# A minibinder against Asp3

The starting design is a helical minibinder of 67 residues, modelled against a patch of loops and strand on the accessory secretory protein Asp3 from Pseudobutyrivibrio. Every structure and binding outcome here comes from computation, not experiment.

Target sequence: MEKASWTVYWNEYSSDTYLYGSEIEYVARNNVRFKNELMPPGTVIKQWYSLTNYQAQRIEPALPIIDGESRYRIKVNVETPEDTGCLVRLVFLDRYEREAGDFTLRGKEAEFSCPLKTYSYRMQLINAGMTEFVFHSVIIEELESKD

Starting design: SREREEIIDRVVPKLPTYEQRRAFLRLAEAGMPVEEAARETLRNDPEALARVLARVRKVEAEIARRQ

In silico complex, binder last:
Amino acid sequence: MEKASWTVYWNEYSSDTYLYGSEIEYVARNNVRFKNELMPPGTVIKQWYSLTNYQAQRIEPALPIIDGESRYRIKVNVETPEDTGCLVRLVFLDRYEREAGDFTLRGKEAEFSCPLKTYSYRMQLINAGMTEFVFHSVIIEELESKD
Amino acid sequence: SREREEIIDRVVPKLPTYEQRRAFLRLAEAGMPVEEAARETLRNDPEALARVLARVRKVEAEIARRQ
């Protein structure tokens, strides 16, 4: 297989983590324990970005760059006490930062097509009924490059 | 024009880095023809240039068919 594959980790310096009432243990880069009994359903627990901040301090993006119309597989390596409890949402943005589409996954793995006008995107880990979990990684694999 | 904007919107996501996407947009928004902007931005990446030019031609053909 010669397809591209990227692994996304939870780094401890991200500013886009829901911290109110959260207990976070950074055991290893692929092993982050999270607990919060106060967060409402629908809370975005953490957000990752594909696009760097272009201010004076450039922060490297956590998400791989992806091609418009290409197909990908996303694999979510998160452990919860229950078999369900989180959603992963991809929000695709055009070059004017307007929403060009989205994709939501409740399971461990799914395939998606990157919308036509996608300039950048965000990934959100969303509370769907869990109070604690262990985050290992999210894997994004290219399945088909669209010309 | 609307056609030019559509070409830009559908081409820019095929450039492999955000630096190239930004450079391409600066040139195209300054009025450079889309194909020329792609050739300038990707002059040191012939494989990416070939893919992007193919995308430009594909989008142009699709627009022409909507007559």
């Amino acid at each position: 297989m010669e397809k591209a594959s990227w692994t996304v980790y939870w780094n401890e310096y991200s500013s886009d983590t829901y911290l109110y009432g959260s207990e976070i243990e950074y055991v290893a880069r692929n092993n982050v324990r999270f607990k919060n009994e106060l967060m409402p359903p629908g809370t975005v627990i953490k957000q990752w970005y594909s696009l760097t901040n272009y201010q004076a301090q450039r922060i490297e993006p956590a998400l791989p760059i992806i091609d418009g119309e290409s197909r990908y597989r996303i694999k979510v390596n998160v452990e919860t006490p229950e078999d369900t409890g989180c959603l992963v949402r991809l929000v695709f943005l055009d070059r004017y930062e307007r929403e060009a589409g989205d994709f939501t996954l409740r399971g461990k793995e799914a395939e998606f097509s990157c919308p036509l006008k996608t300039y950048s995107y965000r990934m959100q880990l969303i509370n769907a009924g869990m109070t604690e979990f262990v985050f290992h990684s999210v894997i994004i694999e290219e399945l088909e490059s669209k010309d | 024009s609307r056609e030019r904007e559509e070409i830009i919107d559908r081409v820019v996501p095929k450039l492999p880095t955000y630096e190239q996407r930004r450079a391409f947009l600066r040139l195209a928004e300054a009025g450079m023809p889309v194909e020329e902007a792609a050739r300038e931005t990707l002059r040191n990446d012939p494989e990416a240039l070939a893919r992007v030019l193919a995308r430009v031609r594909k989008v142009e053909a699709e627009i022409a068919r909507r007559q």

Binder helix 1 runs along target R95 and L116 to Y119. Helix 2 sets Y18 among target S50, L51, I65, Y119 and S120, while helix 4 reaches target E69. Each design is made from the baseline, the best design so far, and compared with it. Residues belong to the binder unless marked as the target's.

## Position 10 and target L116

Q: R10 rests against target L116, and Q20 has no lasting contact. What follows from R to E at position 10 with Q to D at position 20?

A: A large predicted loss, with no reliable placement on the target. Both substitutions make the binder more negative, but their effects cannot be separated.

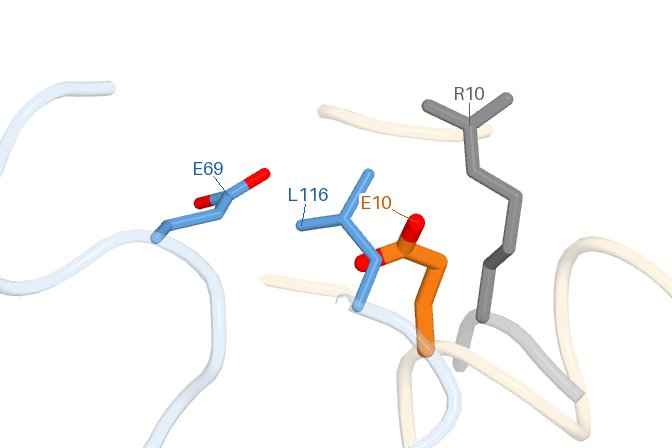
R to E at position 10, with the old side chain gray, the new one orange, and target E69 and L116 blue. Only one of the repeated predictions is pictured each time, with dashes for its possible hydrogen bonds; the discussion ignores those that don't recur across predictions.

Q: What if R to E at position 10, beside target L116, comes with T to V at position 41 and E to A at position 47, both outside the interface?

A: The predicted loss is again large, and the starting design remains the baseline. No dependable pose emerges to show which substitution is responsible.

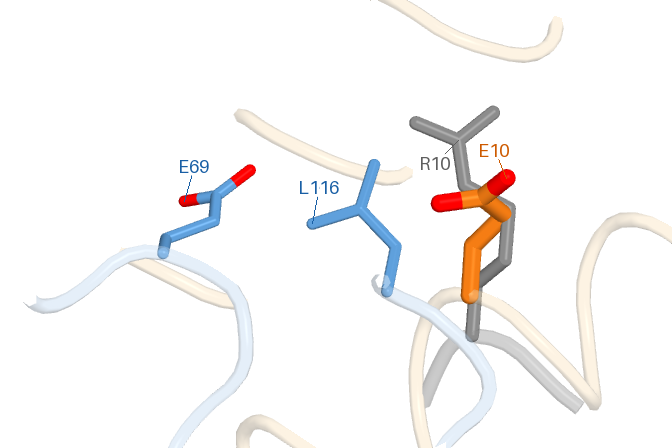
R to E at position 10, near target E69 and L116.

## Helix 2 and the patch around target I65

Q: D9 forms salt bridges with target R95 and K117, Y18 hydrogen-bonds to target S50, and R22 grazes target Y119. How do D to I at position 9, Y to N at position 18 and R to L at position 22 fare?

A: They give a predicted loss and an uncertain pose. Isoleucine cannot form salt bridges and asparagine lacks tyrosine's broad ring, so either may contribute.

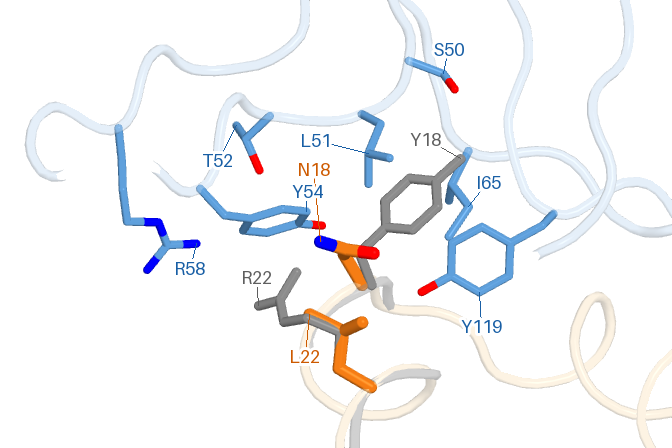
Y to N at position 18 and R to L at position 22, overlaid on the baseline pose near target S50, L51, I65 and Y119.

Q: Y18 also lies against target L51 and I65, E19 has no steady partner, and R22 skims target Y119. What about Y to N at position 18, E to P at position 19 and R to V at position 22?

A: This too is a predicted loss, with no settled placement. Removing the ring is a plausible cause, though proline and valine could also disturb the helix.

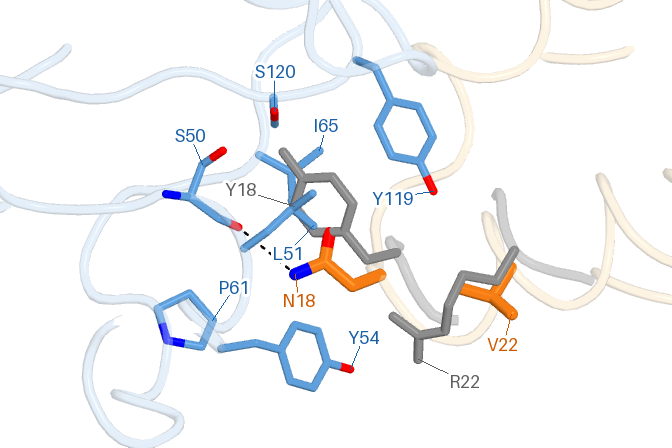
Y to N at position 18 and R to V at position 22, with target S50, L51, I65 and Y119.

## Helix 1 and the target's charged loops

Q: E5 pairs with target R95 and hydrogen-bonds to target Y96, V12 meets target Y119, and K58 brushes target E69 and D147. What comes of E to K at position 5, V to A at position 12 and K to N at position 58?

A: A large predicted loss results, leaving the contacts unresolved. Lysine may repel target R95, and alanine may cover target Y119 less well.

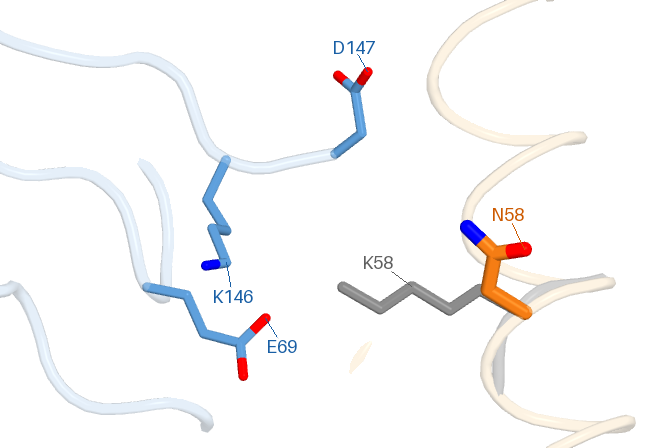
K to N at position 58, overlaid on the baseline pose near target E69, K146 and D147.

Q: I8, D9 and L25 all touch target R95, with D9 also reaching target K117 and L25 target Y119. How does the design respond to I to L at position 8, D to E at position 9 and L to V at position 25?

A: It takes a large predicted loss and cannot be placed reliably. Each substitution preserves chemical class, which suggests that length and shape matter here.

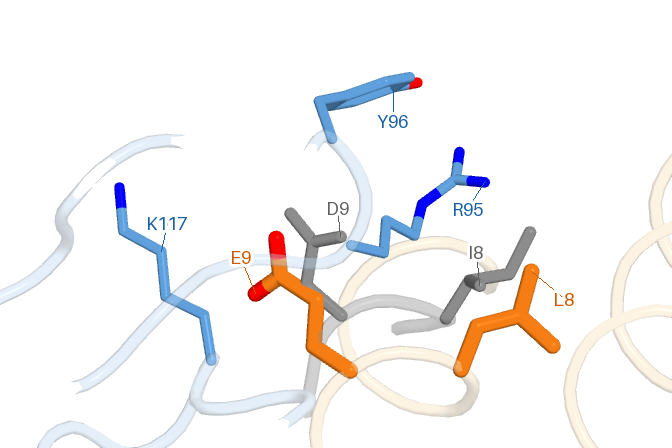
D to E at position 9 and I to L at position 8, with target R95, Y96 and K117.

Q: R10 contacts target L116, L15 grazes target I65, and E47 has no steady partner. What is the effect of R to E at position 10, L to F at position 15 and E to A at position 47?

A: A predicted gain, and all three enter the baseline. E10 only brushes target L116 and K117, while F15 and A47 make no lasting contact. K14 gains a salt bridge to target E69, I8 loosens from target R95, and D9 loses target K117.

The second design shares E10 and A47, so their effect seems to depend on context. F15 may adjust the binder's own packing, but it is never tested alone.

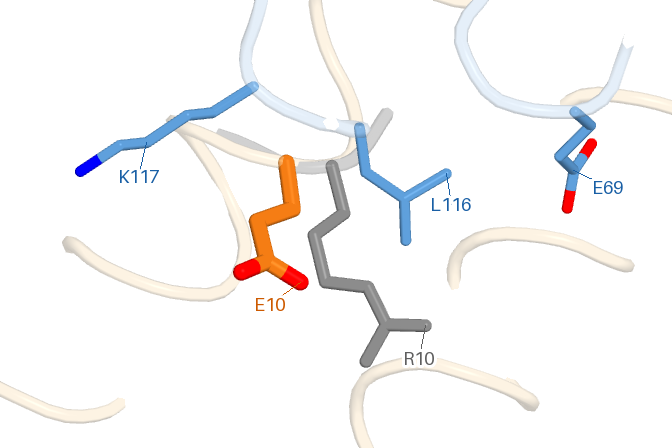
R to E at position 10, with target E69, L116 and K117.

## Contacts from target E69 to Y119

Q: P13 sits against target K117 and T118, R22 skims target Y119, and R55 bridges to target D67 and E69. What happens with P to A at position 13, R to Q at position 22 and R to A at position 55?

A: The result is a large predicted loss without a trustworthy pose. Losing proline's fit or arginine's charge pairing could account for it.

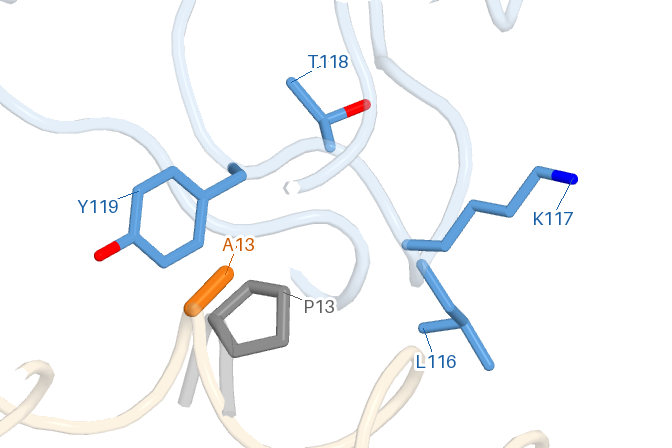
P to A at position 13, overlaid on the baseline pose beside target L116 to Y119.

Q: P13 meets target K117 and T118, K14 pairs with target D67 and E69, and Y18 nestles among target S50, L51, I65 and Y119. How do P to V at position 13, K to R at position 14 and Y to A at position 18 compare?

A: They bring a large predicted loss, and the placement is unclear. Alanine offers neither tyrosine's packing surface nor its hydroxyl, a likely cost, though the other substitutions may add to it.

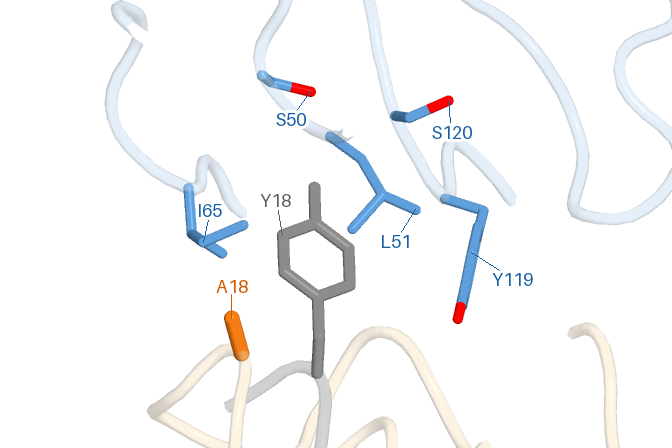
Y to A at position 18, among target S50, L51, I65, Y119 and S120.

Q: D9 pairs with target R95, and R55 with target D67 and E69. What do D to L at position 9 and R to L at position 55 produce?

A: A large predicted loss, with no convincing pose. Leucine probably leaves these target charges without partners.

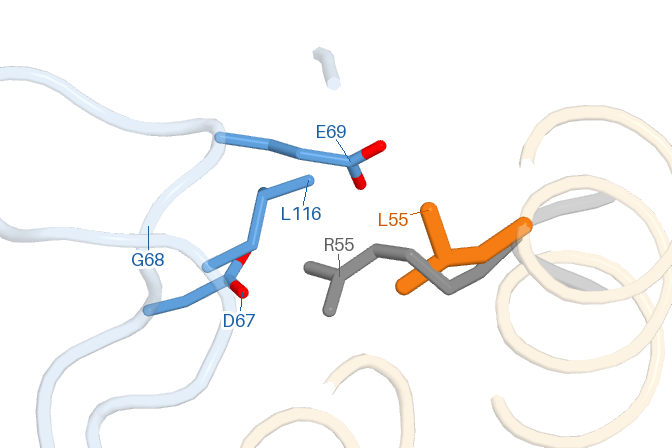
R to L at position 55, overlaid on the baseline pose near target D67, G68 and E69.

Q: I8 and P16 lightly touch target R95 and I65 respectively, and V12 leans on target Y119. What about I to A at position 8, V to I at position 12 and P to A at position 16?

A: The predicted loss is large, and the new contacts are uncertain. Isoleucine might crowd target Y119, or the alanines might loosen the binder's fold.

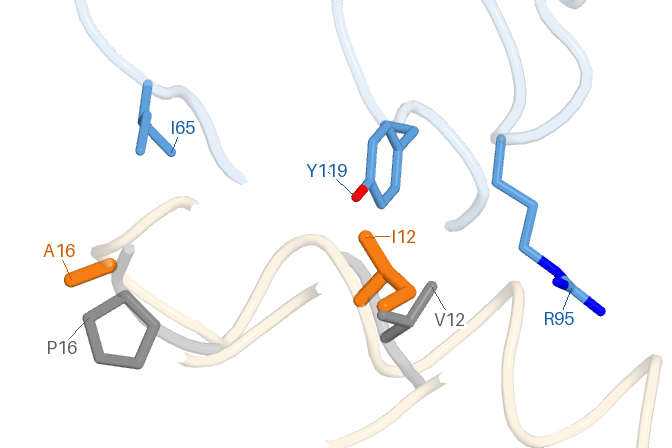
P to A at position 16 and V to I at position 12, overlaid on the baseline pose near target I65, R95 and Y119.

## Around the binding face

Q: Neither I7 nor N44 holds a target contact. Where do I to V at position 7 and N to D at position 44 lead?

A: To a predicted gain, so both are carried forward. Neither new residue engages the target, but E10 now settles against target L116 and K117, hinting at an indirect effect.

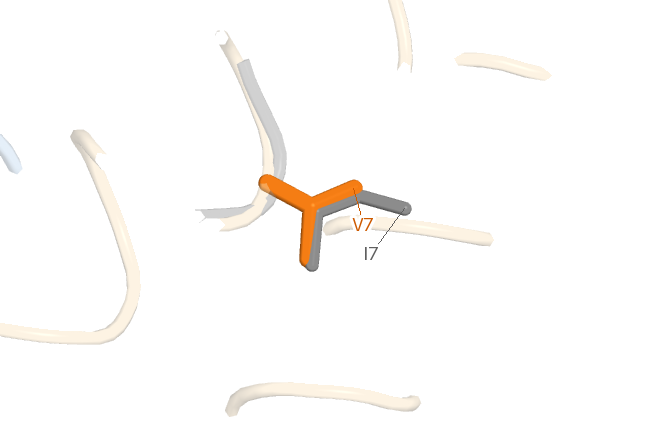
I to V at position 7, with no target residue close enough to draw.

Q: E3, T41 and I63 also lack steady target partners. What results from E to P at position 3, T to V at position 41 and I to V at position 63?

A: A predicted gain makes this design the baseline. The new residues stay off the interface, and E10 eases away from target K117. The contacts do not explain the gain.

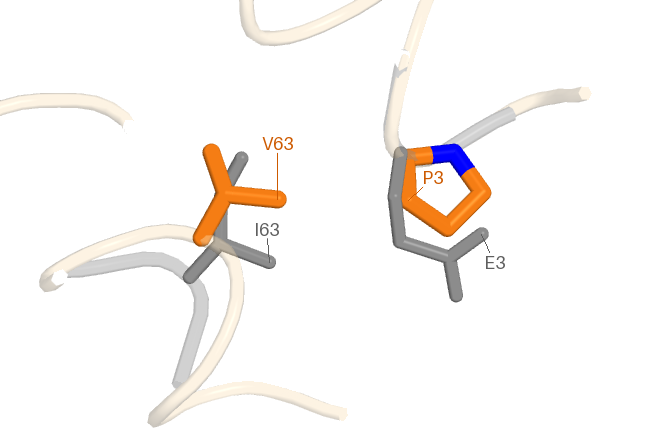
E to P at position 3 and I to V at position 63, with no target residue nearby.

## The partners of target R95

Q: P16 grazes target I65, and E29 forms a salt bridge with target R95. How do P to L at position 16 and E to Q at position 29 fare?

A: They cause a large predicted loss, with no dependable placement. Glutamine removes the charge facing target R95, and leucine may reshape the binder's loop.

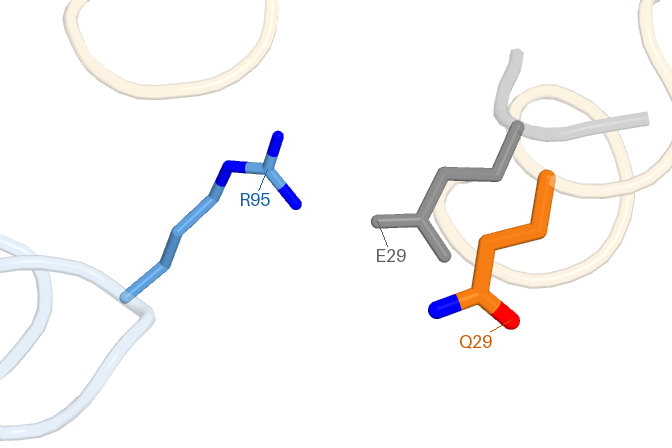
E to Q at position 29, overlaid on the baseline pose beside target R95.

Q: I8 brushes target R95, D9 pairs with it, and E10 rests on target L116. What follows from I to L at position 8, D to F at position 9 and E to D at position 10?

A: Another large predicted loss leaves the pose unresolved. Every design replacing D9, even with glutamate, fares worse, so both its charge and its length may matter, although it never changes alone.

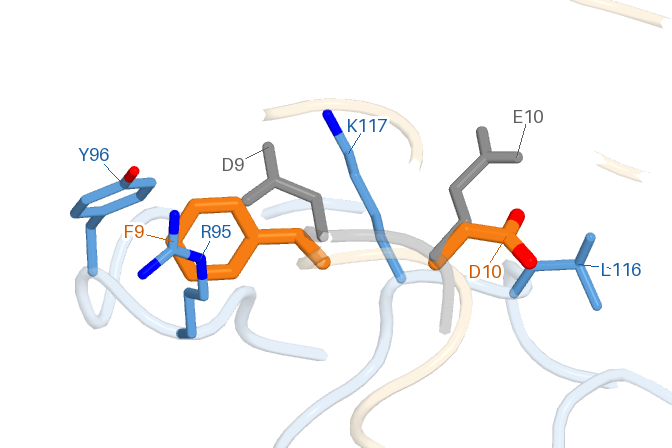
D to F at position 9 and E to D at position 10, with target R95, Y96, L116 and K117.

Q: L25 lies against target R95 and Y119, E29 pairs with target R95, and R55 with target D67 and E69. What comes of L to S at position 25, E to R at position 29 and R to K at position 55?

A: The design shows a large predicted loss and no reliable pose. Serine gives up nonpolar surface, arginine may repel target R95, and lysine may span the two acids less well.

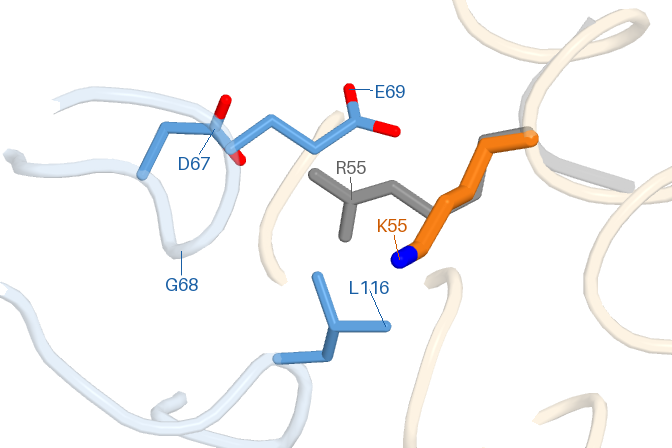
R to K at position 55, overlaid on the baseline pose near target D67, G68 and E69.

## The interface as a whole

The best design is the thirteenth, a large predicted gain over the start with a confidently modelled interface. It carries P3, V7, E10, F15, V41, D44, A47 and V63.

Final design: SRPREEVIDEVVPKFPTYEQRRAFLRLAEAGMPVEEAAREVLRDDPAALARVLARVRKVEAEVARRQ

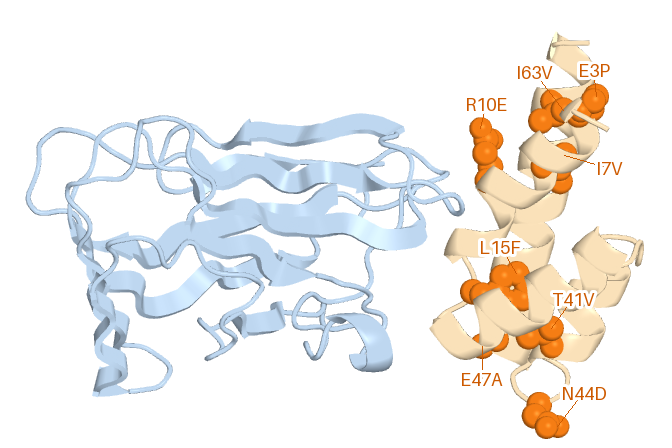
The final complex, with the target pale blue, the binder pale orange and side chains that differ from the start as orange spheres.

The predictions favor a nonpolar centre flanked by complementary charges. Tyrosine at position 18 covers target L51, I65 and Y119 and hydrogen-bonds to target S50 and the backbone of target Y119. Nonpolar V12, P13 and L25 gather around target Y119, while R21 adds packing and a backbone hydrogen bond there. On one flank, acidic side chains at positions 9 and 29 meet target R95. On the other, basic K14 and R55 meet target D67 and E69, with K58 also pairing with target E69.

The predictions disfavor designs that shrink Y18, remove or reverse the flanking charges, or reshape the side chains around target R95 and Y119. Because substitutions always come in groups, each position's role remains an inference. The predicted gains come from keeping the centre and its charged flanks intact while varying positions at the rim or outside the interface.